Side-chain preferences of a nanobody against a Xanthomonadales 2OG-Fe(II) oxygenase

A tryptophan on a β-strand is the most distinctive residue of this site on a 2OG-Fe(II) oxygenase from Xanthomonadales. The site also includes aliphatic loop residues and a helix bearing glutamine, arginine and tyrosine. All structures and binding effects described here are computed, and none has been measured.

Target sequence: MGFFYTQIDRYLGEYNARLPMSLPVPTRPLLEDLRIKRYRNDADDRFQPHFDAGDKYANRYMVFLWYLNDVAEGGETEFSDLGIKVQARAGRLLMFPPYWMFQHAGLKPRSNDKYIVSTYMLF

Starting nanobody: QVQLQESGGGLVQPGGSLRLSCAASGSISSTDVVGWYRQAPGKQREPVAISLTESRIAYAEPVKGRFTISRDNAQNKVYLQMNSLKPEDTAVYYCWLFSRLRRSQSWGQGTQVTVSS

A model of the two together, with the target as the first chain:
């Protein structure tokens, strides 16, 4: 409902408005559960290159990743095939399709722990 | 810049409850992200409850099912209901707001919660 739309709906609307595509990314009410995730700087908390839609998660079609704190050194989300690193900055939202073209790694946070919230829109 | 002020902290026995309040000096927009963080001595400040929207809420695993964040944008208030408190919940609790429009964050001064038998 437009009156009660979420930040996700607003960001997806902005995403669709900025992309020159014939068909917009669909909006759906179905999201996976939201949880706060911690990546520790005093452990080897990194995530190997992957993409998020596959096997039992094949119905994912958009990733939403909120960074909850700044990480000055390390902790970037790296899209090595695209040549992009996204630094963790509090309040930053990262949106991307969960497919092989957007393979990414979570680099080890080195200065302090990284906290994020991530979710996925589902078909 | 929005100013935030917490209240409602205190000393409570294990298993008890507290309700924290956060008063904002300006309007809380429906597009603002609000939350509660906590910091125990010698530890990094950590998020415990984040309200991404009024209905899209994330909790840290140790507090899920025990803590409930809510917000009253009309009254410029954010709340944290803390039930079934444990000694591990002892920390200074901070109210947090991220303004999407200003791309900036604001913190309260903190309120001490102590859970001790």
């Amino acid at each position: 409902m437009g009156f009660f739309y979420t930040q996700i709906d607003r960001y997806l609307g902005e995403y669709n408005a900025r992309l020159p595509m014939s068909l917009p990314v669909p909006t759906r009410p179905l999201l996976e559960d939201l949880r706060i995730k911690r990546y520790r700087n005093d452990a080897d908390d990194r995530f190997q290159p992957h993409f998020d839609a596959g096997d039992k998660y094949a119905n994912r079609y958009m990733v939403f990743l909120w960074y909850l704190n700044d990480v000055a050194e390390g902790g970037e989300t790296e899209f090595s095939d695209l040549g992009i690193k996204v630094q963790a900055r509090a309040g930053r939202l990262l949106m991307f399709p969960p497919y092989w073209m957007f393979q990414h790694a979570g680099l080890k946070p080195r200065s302090n722990d990284k906290y994020i919230v991530s979710t996925y829109m589902l078909f | 810049q929005v100013q935030l002020q917490e209240s409602g902290g205190g000393l409570v026995q294990p298993g008890g409850s507290l309700r924290l309040s956060c008063a904002a000096s300006g309007s809380i927009s429906s597009t603002d992200v609000v939350g509660w963080y906590r910091q125990a001595p010698g530890k990094q400040r950590e998020p415990v409850a984040i309200s991404l929207t009024e209905s899209r809420i994330a909790y840290a695993e140790p507090v899920k099912g025990r803590f409930t964040i809510s917000r009253d944008n009309a009254q410029n208030k954010v709340y944290l209901q803390m039930n079934s408190l444990k000694p591990e919940d002892t920390a200074v609790y901070y109210c947090w707001l991220f303004s999407r429009l200003r791309r900036s964050q604001s913190w309260g001064q903190g309120t001490q919660v102590t859970v001790s038998s």

Numbering runs sequentially along each chain and follows no antibody scheme. Each mutant is compared with the parent sequence, the best design up to that point.

1. Substituting T to I at position 53 leaves predicted binding about the same. This CDR2 threonine rests against target T6, whereas isoleucine lies against target Q7, apparently an even trade. The parent sequence is kept.

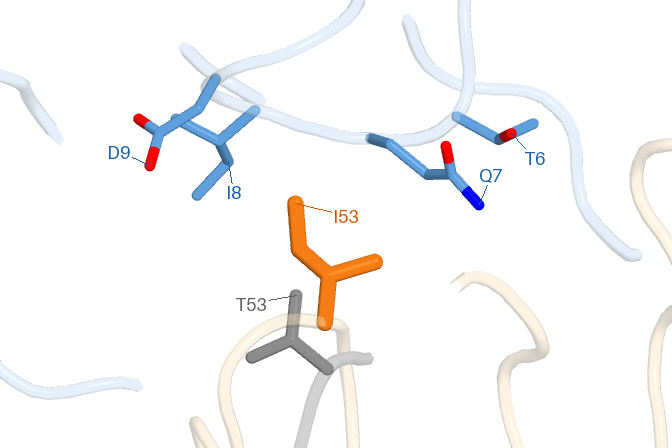
T to I at position 53 near target T6, Q7, I8 and D9, with the old side chain gray, the new one orange and target residues blue. Only one of the repeated predictions is pictured each time, with dashes for its possible hydrogen bonds; the description keeps to bonds found in a majority of the models.

2. With A to L at position 58 and F to I at position 98, the mutant is predicted to bind far worse. In the parent sequence, A58 of CDR2 fits against target L34, R35 and V117, and F98 of CDR3 covers target G91. Leucine may be too large for the alanine's space, but the mutant cannot be placed reliably, and either substitution could be responsible.

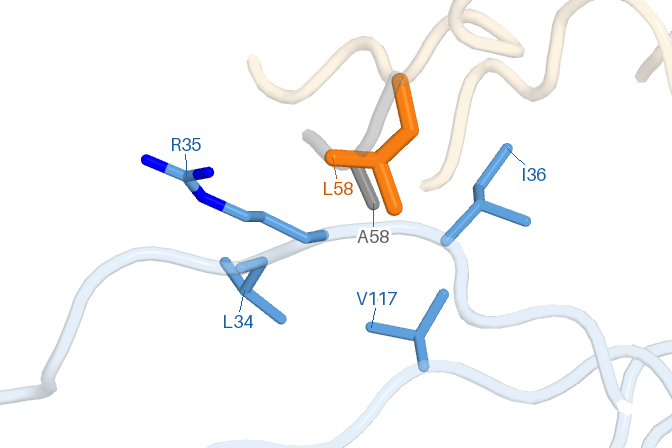
A to L at position 58, with target L34, R35, I36 and V117.

3. Combining T to I at position 31, T to S at position 53 and I to K at position 57 makes little difference in silico. Binder residue 31 exchanges a backbone hydrogen bond to target Q7 for packing, S53 loses target T6, and residue 57 still only grazes target L34. Framework Q44 gains contact with target N112. These shifts may offset one another, and none of the substitutions is kept.

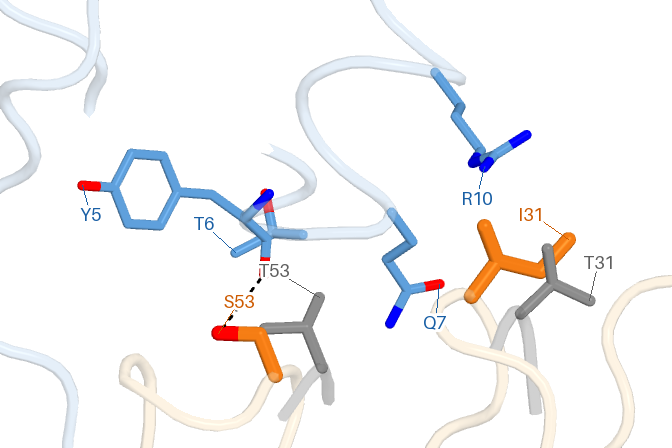
T to I at position 31 and T to S at position 53, with target Y5, T6, Q7 and R10.

4. The pair D to L at position 32 and Y to F at position 59 is predicted to diminish binding. Binder residue 32 loses a marginal contact with target Q7, and residue 59 loses its backbone hydrogen bond with target I36. New contacts from binder T31 to target F3 and binder R56 to target Y5 apparently do not compensate. Phenylalanine retains the same backbone groups, so the lost bond suggests a shift of the chain.

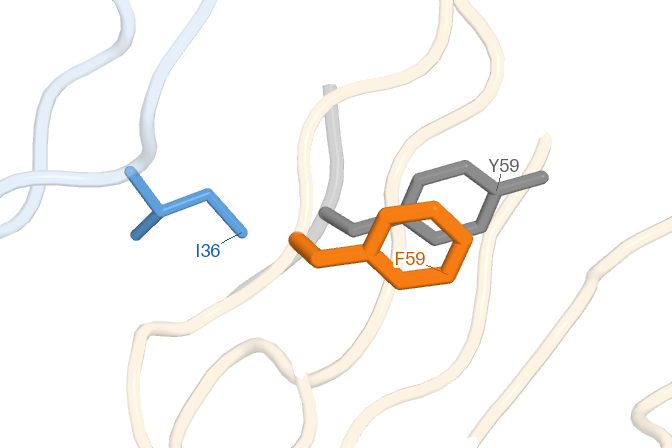
Y to F at position 59, beside target I36.

5. A mutant carrying V to L at position 33, A to K at position 58 and R to Y at position 100 underperforms greatly in silico. In the parent sequence, V33 skims target Q7, and R100 hydrogen-bonds to target Y11 near the like-charged target R10. No dependable complex emerges for the mutant. Placing a long, charged lysine against target L34 and V117 is one plausible cause.

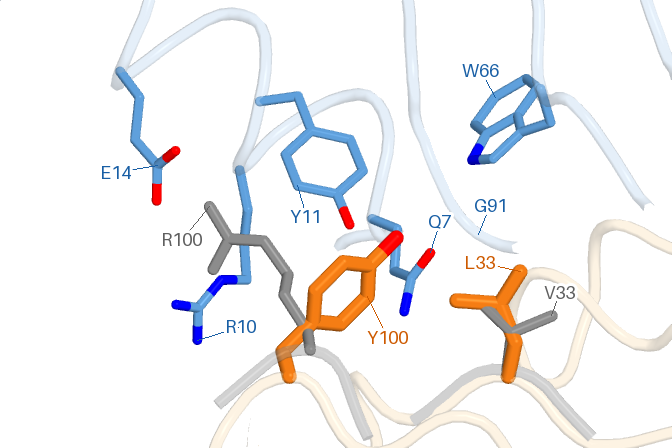
R to Y at position 100 and V to L at position 33, overlaid on the parent pose, with target Q7, R10, Y11 and W66.

6. Changing L to I at position 52 is predicted to boost binding. Both isomers contact target L34 and W66, and binder I50 now reaches target I36 as well. Branching closer to the backbone may seat CDR2 more snugly on this hydrophobic patch. The mutant becomes the parent sequence.

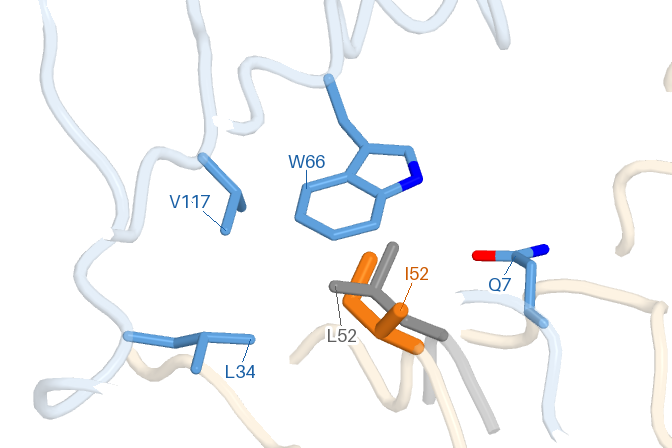
L to I at position 52, with target Q7, L34, W66 and V117.

7. After F to M at position 98, predicted binding is weaker. Phenylalanine lies across target A90 and G91, while methionine retains only G91. These small residues leave the loop backbone accessible, and a flat ring probably covers it better than a flexible chain.

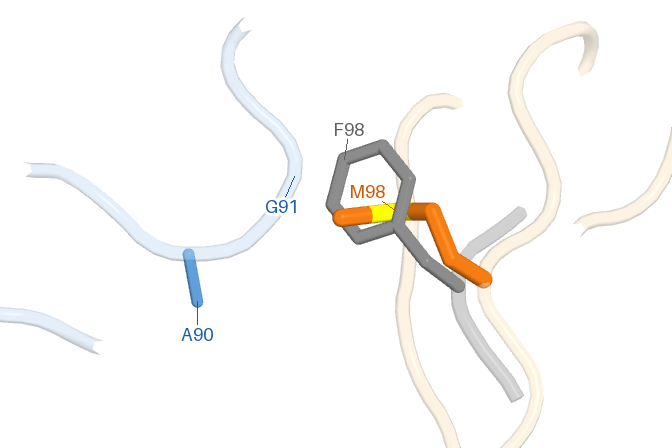
F to M at position 98, with target A90 and G91.

8. The substitution T to S at position 53 has no appreciable effect on predicted binding. Threonine only brushes target Q7 in this parent sequence, and serine makes no lasting contact, so the methyl group seems to contribute little here. Threonine stays.

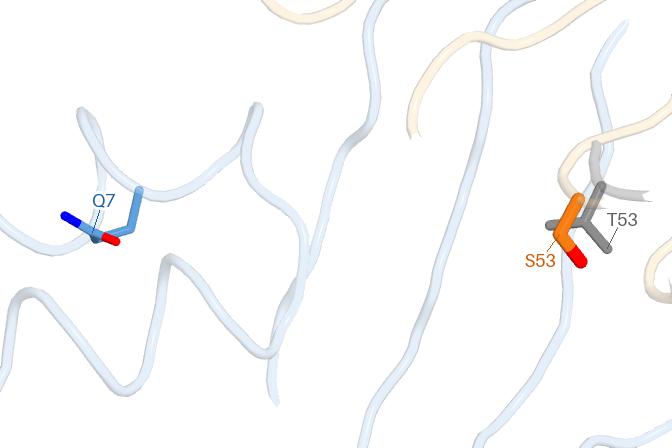
T to S at position 53, beside target Q7.

9. Together, T to N at position 31, I to E at position 50 and F to E at position 98 are predicted to diminish binding sharply. Binder T31 had little contact with target Q7, but I50 lay against target I36 and L68, and F98 against target A90 and G91. The mutant has no reliable docking geometry, plausibly because burying carboxylates on nonpolar surfaces strips away their water without supplying partners.

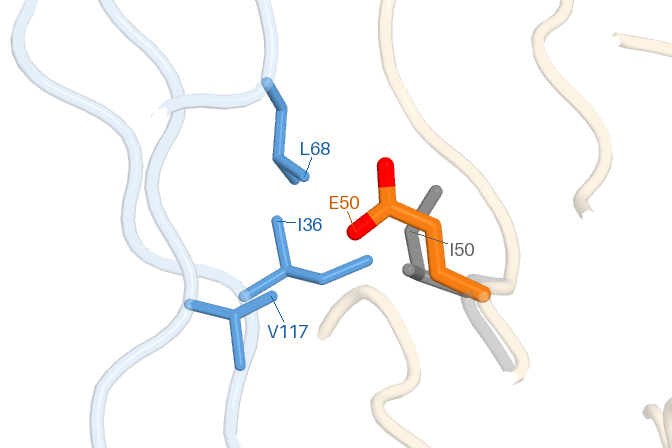
I to E at position 50, overlaid on the parent pose, with target I36, L68 and V117.

10. With A to R at position 58 and F to H at position 98, predicted binding is far weaker. The bound arrangement is uncertain, leaving only the former contacts as a guide. Arginine may crowd target L34 and V117 and repel target R35, while histidine offers target A90 and G91 a smaller, more polar ring. The two effects cannot be separated.

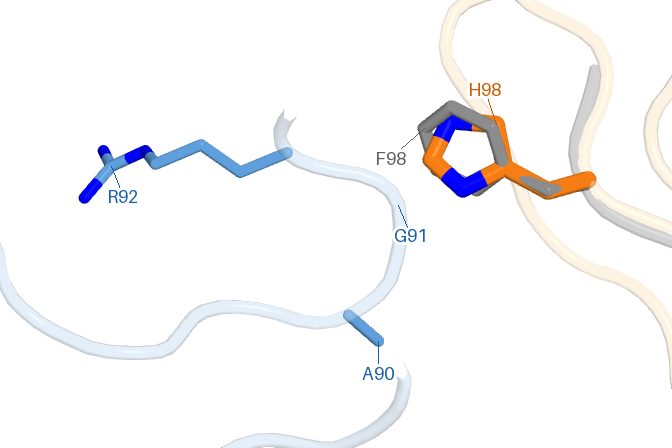
F to H at position 98, overlaid on the parent pose, with target A90, G91 and R92.

11. The mutant with Y to L at position 59 is predicted to bind about as well as the parent sequence. Tyrosine here only skirts target R35 and I36, and leucine likewise grazes I36, so the ring appears dispensable. Binder Q44 adds a hydrogen bond to target N41, and binder A58 meets target I36, without net benefit. Tyrosine is retained.

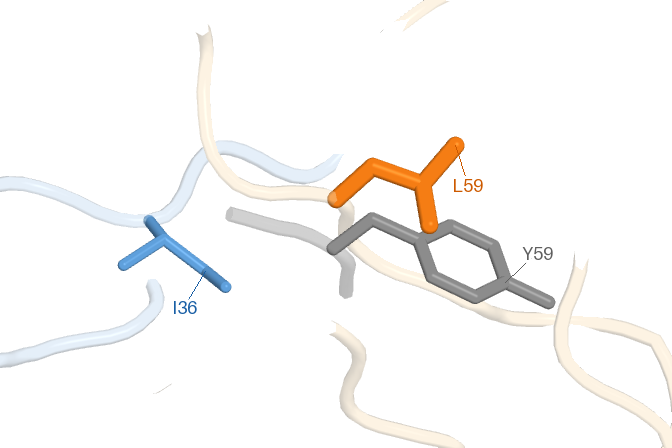
Y to L at position 59, beside target I36.

12. Introducing V to I at position 33, E to P at position 54 and R to H at position 56 gives a mutant that outperforms the parent sequence in silico. Histidine gives up arginine's hydrogen bond to the target P29 backbone but contacts target L34 as well as L31. Binder I33 edges toward target Q7 and W66, and binder I52 gains target V117. Proline makes no stable contact, though it might stiffen CDR2. All three are carried forward, their individual shares unknown.

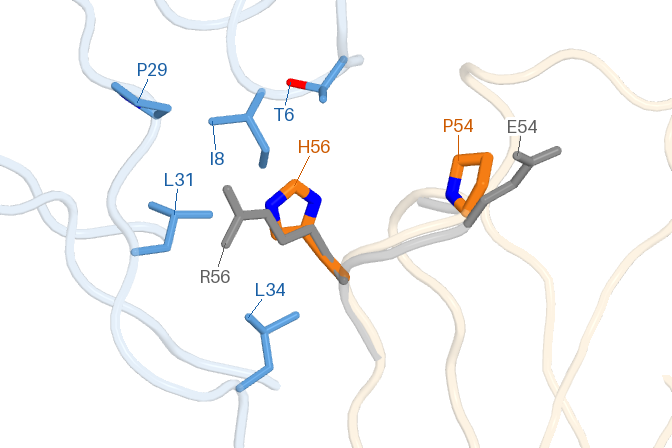
R to H at position 56 and E to P at position 54, with target T6, I8, P29, L31 and L34.

13. With I to F at position 50 and R to S at position 100, the nanobody is predicted to bind much more weakly. Phenylalanine keeps target I36 and L68 but loses V117, suggesting that shape matters as well as hydrophobicity. Serine, probably too short, loses arginine's hydrogen bond and packing with target Y11. Either loss could dominate.

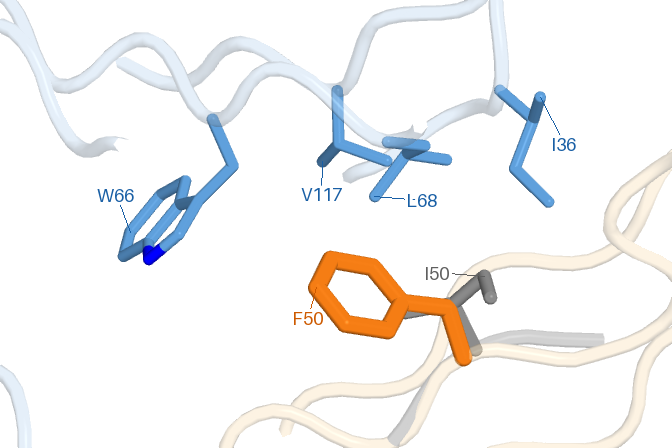
I to F at position 50, with target I36, W66, L68 and V117.

14. Made on the current parent sequence, T to I at position 53 underperforms in silico. Both side chains lie against target Q7, and binder Q44 gains a hydrogen bond to target N41, so the contacts do not explain the decline. The same substitution is neutral in mutant 1, which shows that its effect depends on the surrounding sequence.

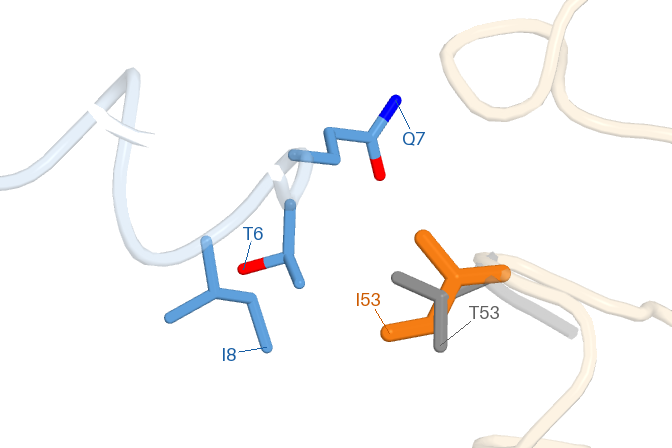
T to I at position 53, with target T6, Q7 and I8.

15. The mutant combining I to M at position 57 and R to Q at position 100 is predicted to bind more tightly. Binder residue 57 remains at the fringe of target L34. Glutamine hydrogen-bonds to and packs against both target Q7 and Y11, where arginine engaged only Y11, and it removes a positive charge near target R10. In CDR1, S30 gains contact with target F4 and a hydrogen bond to the target Y5 backbone, while binder T31 settles against Y5. The contacts point to glutamine, but no mutant isolates it. Both substitutions enter the parent sequence.

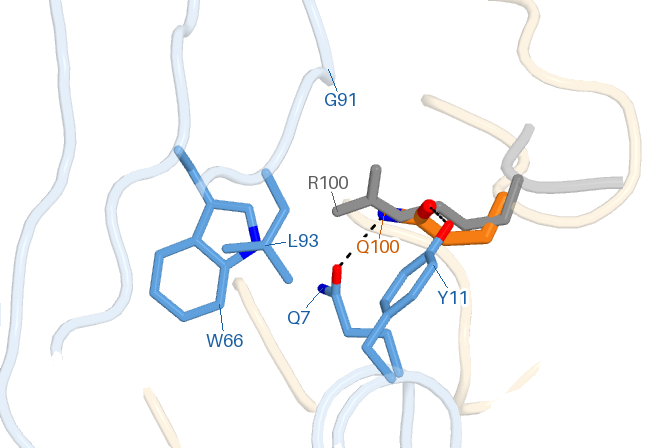
R to Q at position 100, with target Q7, Y11, W66, G91 and L93.

16. Pairing T to I at position 53 with S to Q at position 55 makes predicted binding weaker. Threonine now touches target T6 and I8, whereas isoleucine holds only T6. Glutamine reaches target F4, which serine does not. The result agrees with mutant 14, although the glutamine may also contribute.

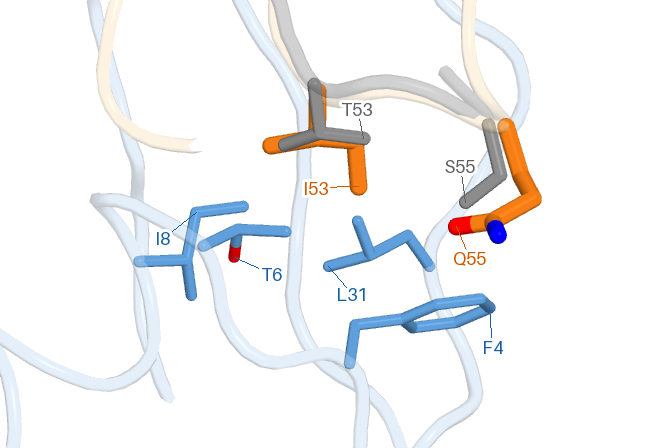
T to I at position 53 and S to Q at position 55, with target F4, T6, I8 and L31.

17. With I to P at position 50, P to K at position 54 and Y to R at position 59, the mutant is predicted to bind far worse. In the parent sequence, I50 contacts target I36 and L68, P54 rests on target F4, and Y59 pairs its backbone with target I36. Proline at position 50 could distort the strand leading into the CDR2 turn, but without a trustworthy mutant complex this remains conjecture.

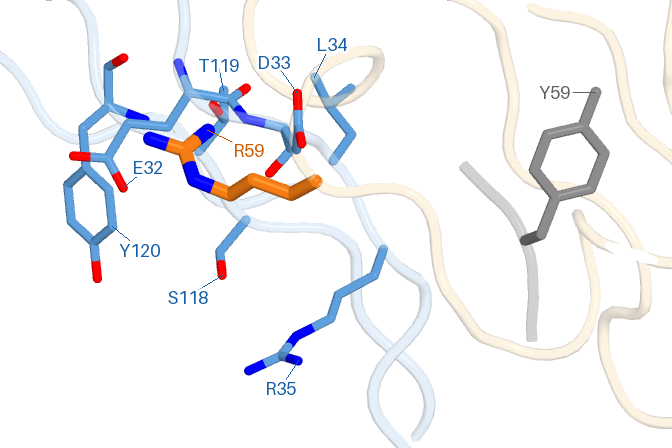
Y to R at position 59, overlaid on the parent pose, with target E32, D33, L34, R35 and Y120.

The best design overall is mutant 15, which is predicted to bind far better than the starting nanobody and has a confidently modelled interface. Its new residues are I33, I52, P54, H56, M57 and Q100.

Final nanobody: QVQLQESGGGLVQPGGSLRLSCAASGSISSTDIVGWYRQAPGKQREPVAISITPSHMAYAEPVKGRFTISRDNAQNKVYLQMNSLKPEDTAVYYCWLFSQLRRSQSWGQGTQVTVSS

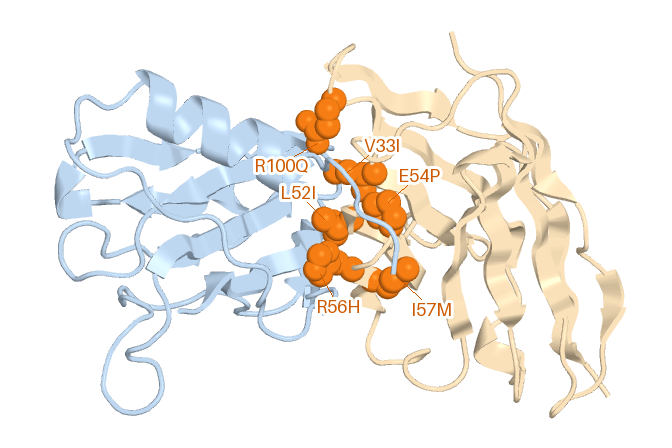
The final complex, with the target pale blue, the binder pale orange and side chains that differ from the start as orange spheres.

The predictions favor a closely fitted, nonpolar CDR2 surface. Binder I52 lies on target L34, W66 and V117, binder I50 on target I36 and L68, and the small binder A58 against target L34, R35 and V117. Alongside, binder position 59 pairs with target I36 through its backbone and tolerates leucine. The framework adds hydrogen bonds from Y37 and Q44 to the target backbone and packing from E46 and P47 on target Y115, although none of these positions is varied.

Around this core, the predictions favor a phenyl ring at binder position 98 over target A90 and G91, and a side chain at position 100 that can reach and hydrogen-bond to target Y11 and, as glutamine does, Q7. Threonine is preferred to isoleucine at position 53 once I33, I52, P54 and H56 are present. They disfavor bulk or charge at position 58, glutamate, proline or phenylalanine at 50, polar residues at 98 and serine at 100, with the caution that each of these appears only alongside other substitutions.